# Side-chain swaps in a minibinder against a copper amine oxidase-like domain

The target was a copper amine oxidase-like N-terminal domain-containing protein from Clostridia.

Target sequence: MGNKPKTLDAPPYLSDSGRTMLPFRFLGEALGAQVDWENSTRSVIYRLGGRTVTMRIGSPTATVDGRKVQLDSPPQLVNNRTMVPLRAISELLGARVEWDNNTRTASIYP

Starting 71-residue binder: QNPMTYNMDEVYERFQRKLKDNPEARKYFRRFRRLYRKLERSGKLDEKEVDEALVLIFRLLYIESKLEKEQ

The predicted pose of the binder on its target:
């Protein structure tokens, strides 16, 4: 049982609110998070650095260690793949998404 | 963990080399080129443009990965 290398199993897209949506396992692995799926609630669970972020498909409400936060782009099921918002999830897990105009570089720091 | 980084000059040259003749990639690369040329002229992208650039980068990487698997 191996996770594939950091590859995209479904096409990324831009949500209606303009956010980058990625396959949930790809994003979790890229950030070094433990990734789980709870089928009974259709929920994604990320654990990183002592934080637990939980979100449910179609719900704008995520939790961070039990505290509710709002997502402007809820997780969605697209072609049987769960897609999650890059910036929101990264920030909730304590990672950073940075852009540097001088180096022309986008960076995602876990 | 090492950061994931996407330098716009490097990814543009990569996609031009690998995907310029790929019909599935054509509309995404055209849009990415538009953002890249704006970045060259103005020296900056705003947050919305960065999000658009990132989705285009990931979409083009997805297409690229499918070509490699079909070999």
């Amino acid at each position: 049982m191996g996770n594939k290398p950091k590859t995209l199993d479904a096409p990324p897209y831009l949500s209606d609110s303009g956010r980058t949506m990625l396959p949930f396992r790809f994003l979790g692995e890229a950030l070094g998070a433990q990734v789980d799926w709870e089928n009974s609630t259709r929920s994604v669970i990320y654990r990183l650095g002592g934080r637990t972020v939980t979100m449910r498909i179609g719900s704008p409400t995520a939790t961070v260690d039990g505290r509710k936060v709002q997502l402007d782009s809820p997780p969605q099921l697209v072609n049987n793949r769960t897609m999650v918002p890059l910036r929101a999830i990264s920030e909730l897990l304590g990672a950073r998404v940075e852009w540097d105009n001088n180096t022309r570089t986008a960076s995602i720091y876990p | 963990q090492n950061p994931m980084t996407y330098n716009m000059d490097e990814v543009y040259e990569r996609f031009q080399r690998k995907l310029k003749d790929n019909p599935e990639a054509r509309k995404y690369f055209r849009r990415f080129r538009r953002l890249y040329r704006k970045l060259e002229r103005s020296g900056k992208l705003d947050e919305k443009e960065v999000d658009e650039a990132l989705v285009l980068i990931f979409r083009l990487l997805y297409i690229e990965s499918k070509l490699e698997k079909e070999q």

The binder's strand paired with the target backbone at Ala106 and Ile108. Its third helix ran from target Arg19 and Arg87 across a largely nonpolar surface around target Pro12, while several binder side chains gathered around target Trp99.

All structures and effects on binding were computed predictions, not measurements. Each mutant was compared with the reference, the best design up to that point. Residues belong to the binder unless marked as the target's.

## 1. Val55 to Pro

Val55, in the third helix, rested against target Pro12, Tyr13, Leu14 and Thr20. Predicted affinity fell. Proline kept only target Leu14 and Thr20, and neighboring residues lost contacts too, probably because proline distorted the helix.

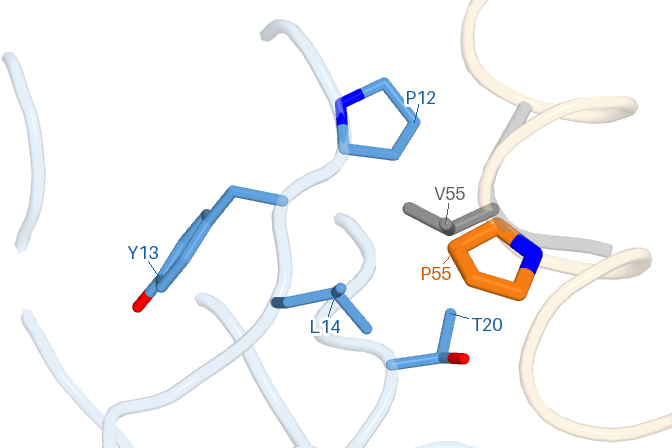
Val55 to Pro beside target Pro12, Tyr13, Leu14 and Thr20, with the old side chain gray, the new orange and the target blue. In every panel, a dashed line is a polar contact in that particular model; the discussion ignores those that don't recur across predictions.

## 2. Tyr6 to Asp, Asp51 to Thr

Tyr6 shared a backbone hydrogen bond with target Ala106; Asp51 formed salt bridges with target Arg19 and Arg87. Predicted affinity fell sharply, and the binder could not be placed reliably. Lost charge pairing or a destabilized strand could have been responsible.

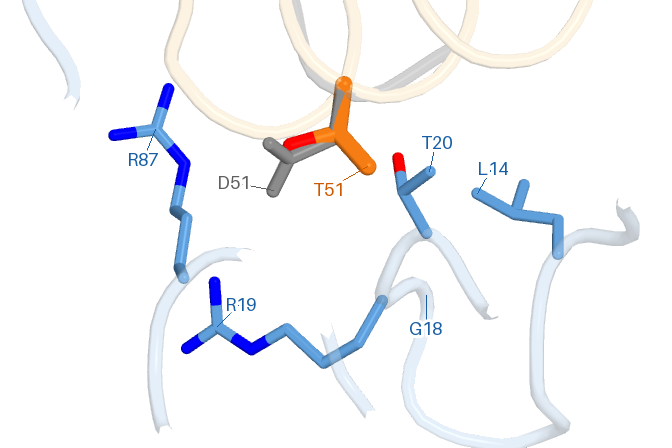
Asp51 to Thr, overlaid on the reference pose, near target Arg19, Thr20 and Arg87.

## 3. Thr5 to Ser, Phe58 to Gly, Leu61 to Gln

Thr5 touched target Ser107, Phe58 met target Pro12, Leu22 and Phe26, and Leu61 had no consistent partner. Predicted affinity held about level. Ser5 retained its contact, Gly58 only grazed target Leu8 and Pro12, and Gln61 brushed target Leu8. The contacts did not explain why losing the ring was tolerated.

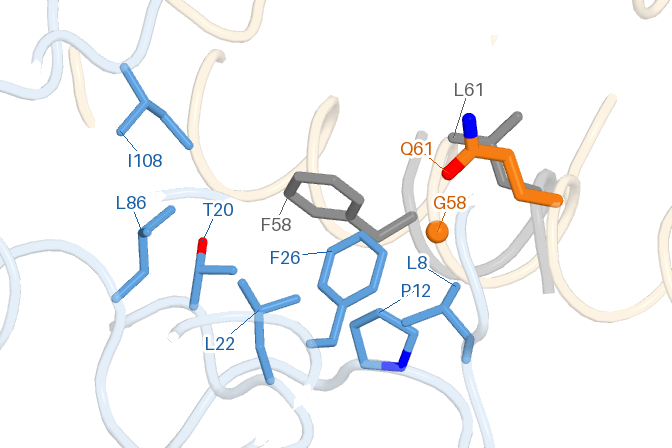
Phe58 to Gly and Leu61 to Gln near target Leu8, Pro12, Leu22 and Phe26.

## 4. Thr5 to Ile, Ser65 to Glu

Thr5 lay against target Ser107, while Ser65, late in the third helix, made no lasting contact. Predicted affinity rose, and this mutant became the reference. Ile5 only skimmed the target strand, but Glu65 reached target Thr7 and hydrogen-bonded to the backbone of target Leu8. Its longer reach may have helped, although neither swap was tested alone.

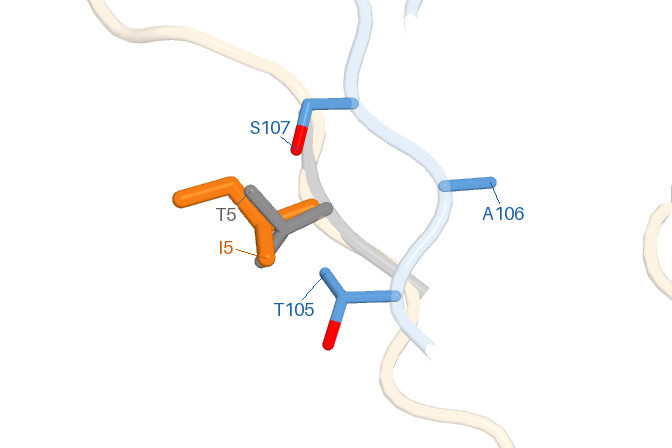
Thr5 to Ile beside target Thr105, Ala106 and Ser107.

## 5. Val55 to Phe

Val55 still occupied the patch formed by target Pro12, Tyr13, Leu14 and Thr20. The swap raised predicted affinity and was carried forward. Phe55 met the same residues, suggesting that its larger ring covered them more fully. Phe58 also gained contact with target Leu86.

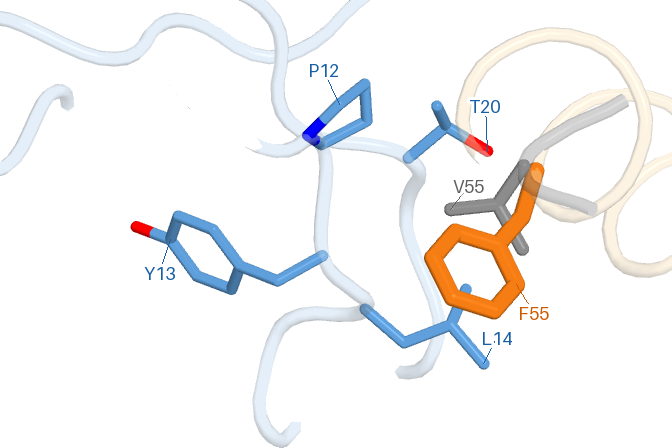
Val55 to Phe against target Pro12, Tyr13, Leu14 and Thr20.

## 6. Phe15 to Trp

Phe15, in the first helix, had no regular contact with the target. Predicted affinity scarcely moved. Tryptophan likewise stayed outside the interface, which probably explained the indifference.

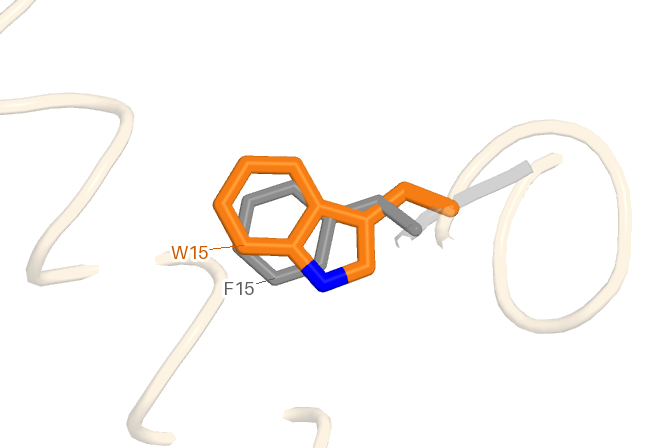
Phe15 to Trp, with no target residue close enough to draw.

## 7. Asp9 to Pro

Asp9, near the start of the first helix, formed a salt bridge with target Arg104. Predicted affinity was essentially unchanged. Proline leaned against that arginine instead, so the bridge was perhaps dispensable or offset by packing.

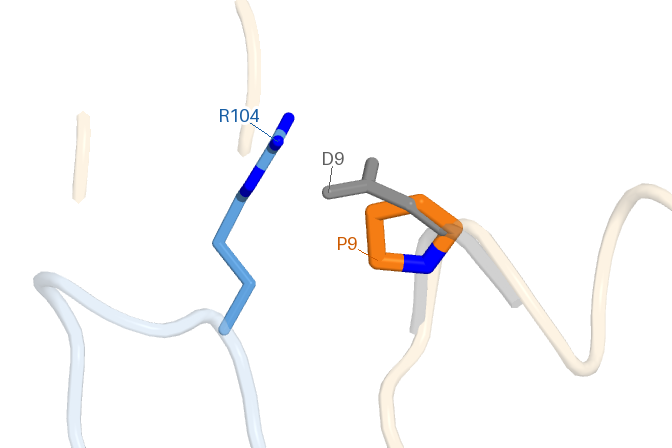
Asp9 to Pro beside target Arg104.

## 8. Asn2 to Pro, Tyr6 to Phe, Glu13 to Arg

Asn2 brushed target Ala30, Tyr6 paired with the backbone of target Ala106, and Glu13 lacked a stable partner. Predicted affinity rose, so all three swaps entered the reference. Pro2 lightly touched target Ala30 and Pro110, Phe6 preserved the backbone bond, and Arg13 remained unengaged. These contacts offered no clear explanation.

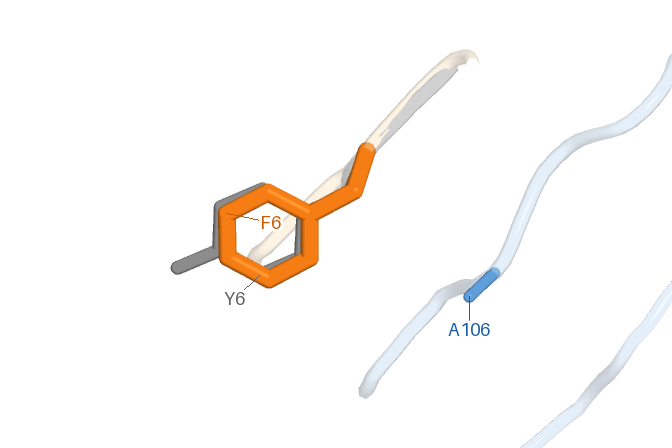
Tyr6 to Phe beside target Ala106.

## 9. Lys44 to Ser, Glu47 to Asp, Glu52 to Lys

Lys44 grazed target Asn101, Glu47 formed a salt bridge with target Arg87, and Glu52 had no persistent contact. Predicted affinity stayed about the same. Ser44 and Lys52 behaved like their predecessors, but the shorter Asp47 lost the bridge, suggesting that it was not essential.

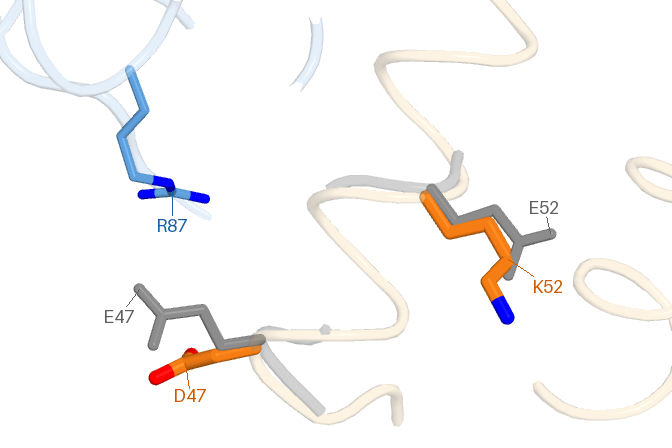
Glu47 to Asp and Glu52 to Lys, with target Arg87.

## 10. Glu40 to Leu, Glu47 to Asp

Glu40, in the second helix, just reached target Arg104, while Glu47 paired with target Arg87. No appreciable change in predicted affinity followed. Leu40 settled against target Arg104, and Asp47 this time bridged target Arg19 and Arg87. Either acid therefore seemed acceptable at position 47.

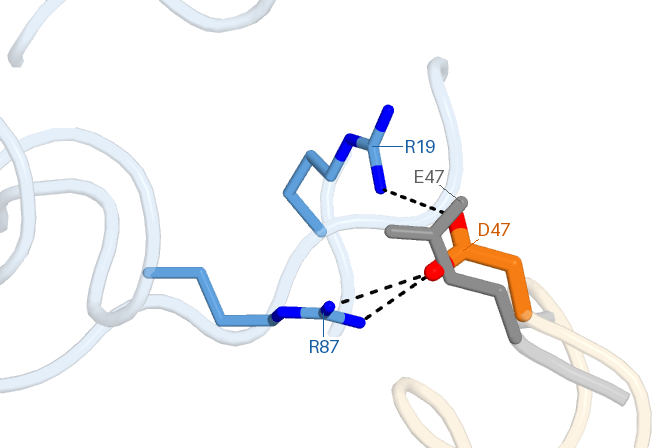
Glu47 to Asp near target Arg19 and Arg87.

## 11. Glu40 to Leu

Glu40, with its glancing contact to target Arg104, was now swapped alone. Predicted affinity remained level. Leucine again lay against the arginine, but this extra packing apparently added little.

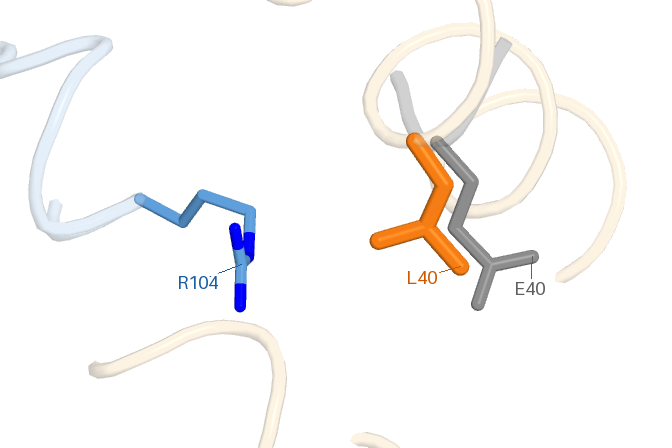
Glu40 to Leu beside target Arg104.

## 12. Met4 to Tyr, Asp51 to Asn

Met4 sat against target Ala30 and Ile108, and Asp51 bridged target Arg19 and Arg87. Predicted affinity fell steeply. Tyr4 preserved the strand contacts, whereas neutral Asn51 lost both salt bridges, though it hydrogen-bonded to target Arg87. Glu47 lost its bridge as well. Missing charge was a plausible cause, but tyrosine's bulk could have contributed.

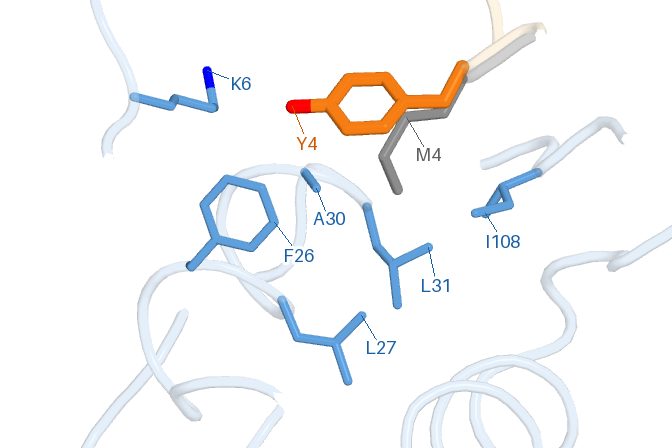
Met4 to Tyr among target Phe26, Ala30, Leu31 and Ile108.

## 13. Glu52 to Lys

Glu52 sat in the third helix without a steady target partner. Reversing its charge left predicted affinity much as before. Lysine found no partner either, so charge here probably mattered little.

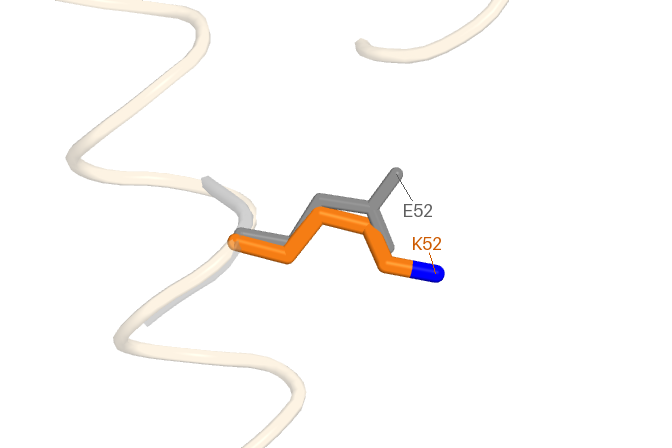
Glu52 to Lys, with no target residue close enough to draw.

## 14. Leu61 to Met

In the reference, Leu61 lightly touched target Leu8. The mutant roughly matched it in predicted affinity. Methionine made the same marginal contact, consistent with a tolerant position at the rim.

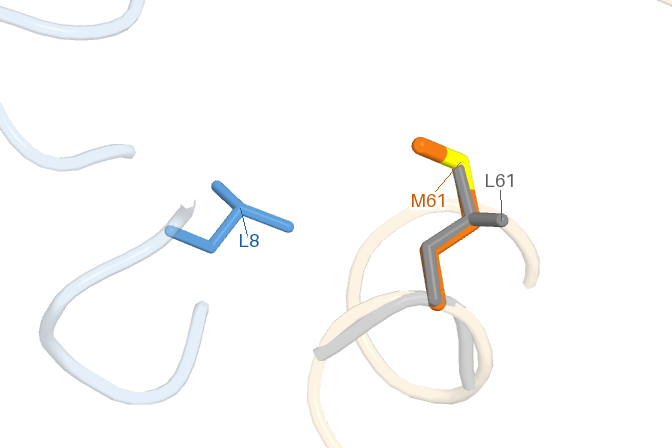
Leu61 to Met near target Leu8.

## 15. Phe6 to Met, Phe58 to Ala, Glu65 to Lys

Phe6 paired with target Ala106; Phe58 covered target Pro12, Leu22, Phe26 and Leu86; Glu65 engaged target Thr7 and Leu8. A large fall in predicted affinity followed. Met6 kept the backbone bond, Ala58 reached only target Pro12, and Lys65 disengaged. Asp51 also lost its bonds to target Arg19 and Thr20. Since glycine at 58 had been tolerated in another background, the missing ring could not safely be blamed alone.

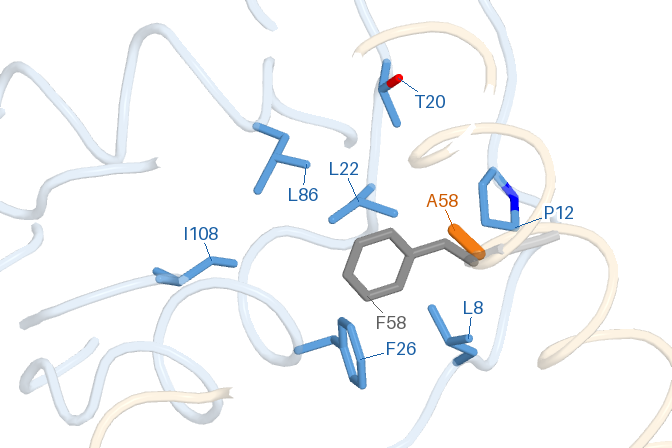
Phe58 to Ala near target Pro12, Leu22, Phe26 and Leu86.

## 16. Leu39 to Gln, Gly43 to Ser, Phe55 to Arg

Leu39 contacted target Trp99 and Arg104, Gly43 skimmed target Asn101, and Phe55 covered the patch around target Leu14. Predicted affinity fell far below the reference. Gln39 and Ser43 gained hydrogen bonds, but Arg55 lost target Pro12, Asp51 lost its bridge to target Arg19, and Glu47 approached the like-charged target Glu91. Placing polar groups on nonpolar surfaces may have outweighed the new bonds.

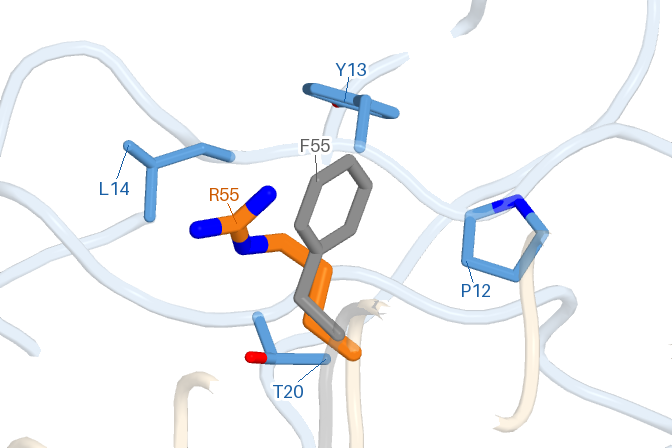
Phe55 to Arg beside target Pro12, Tyr13, Leu14 and Thr20.

## 17. Pro3 to Glu, Leu45 to Lys, Phe55 to Leu

Pro3 rested on target Tyr109, Leu45 engaged target Trp99 and Asn101, and Phe55 occupied its usual patch. Together the swaps lowered predicted affinity greatly. Glu3 shifted to other partners, including target Leu31 and Pro110. Lys45 and Leu55 kept their packing but lost backbone hydrogen bonds to target Asn101 and Thr20, respectively. A rearranged terminus, charge beside the tryptophan or the smaller side chain at 55 could each have contributed.

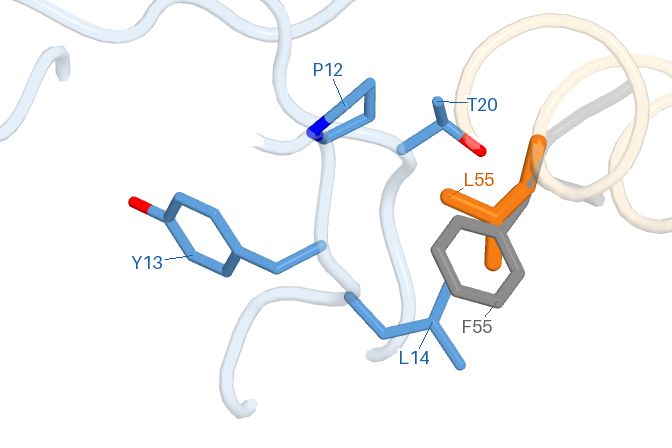
Phe55 to Leu beside target Pro12, Tyr13, Leu14 and Thr20.

## The resulting design and the target's preferences

Mutant 8 was the best overall, with predicted affinity far above the start and a confidently modelled interface. It carried Asn2 to Pro, Thr5 to Ile, Tyr6 to Phe, Glu13 to Arg, Val55 to Phe and Ser65 to Glu.

Final sequence: QPPMIFNMDEVYRRFQRKLKDNPEARKYFRRFRRLYRKLERSGKLDEKEVDEALFLIFRLLYIEEKLEKEQ

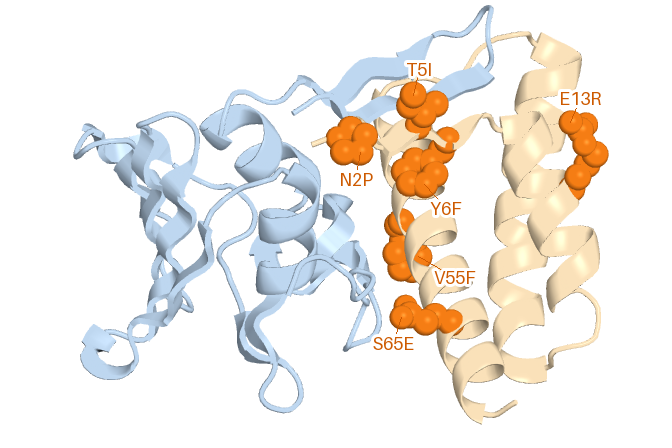
The final complex, with the target pale blue, the binder pale orange and side chains differing from the start as orange spheres.

The predictions favored a binder whose positions 4 and 6 paired through the backbone with target Ile108 and Ala106, and whose nonpolar residues at 8, 39, 45 and 50 surrounded target Trp99. Along the third helix, they favored aspartate at 51 between target Arg19 and Arg87, phenylalanine at 55, and glutamate at 65 reaching the backbone of target Leu8. Only Phe55 had its benefit isolated by a single swap. Phe58, Arg59 and Tyr62 covered the surface around target Pro12, although the need for a ring at 58 remained uncertain.

The swaps tried at 9, 15, 40, 44, 47, 52 and 61 made little predicted difference. The predictions disfavored proline at 55 and, on the weaker evidence of combined swaps, removing the charge at 51, reversing it at 65, or putting polar side chains at 39, 45 and 55.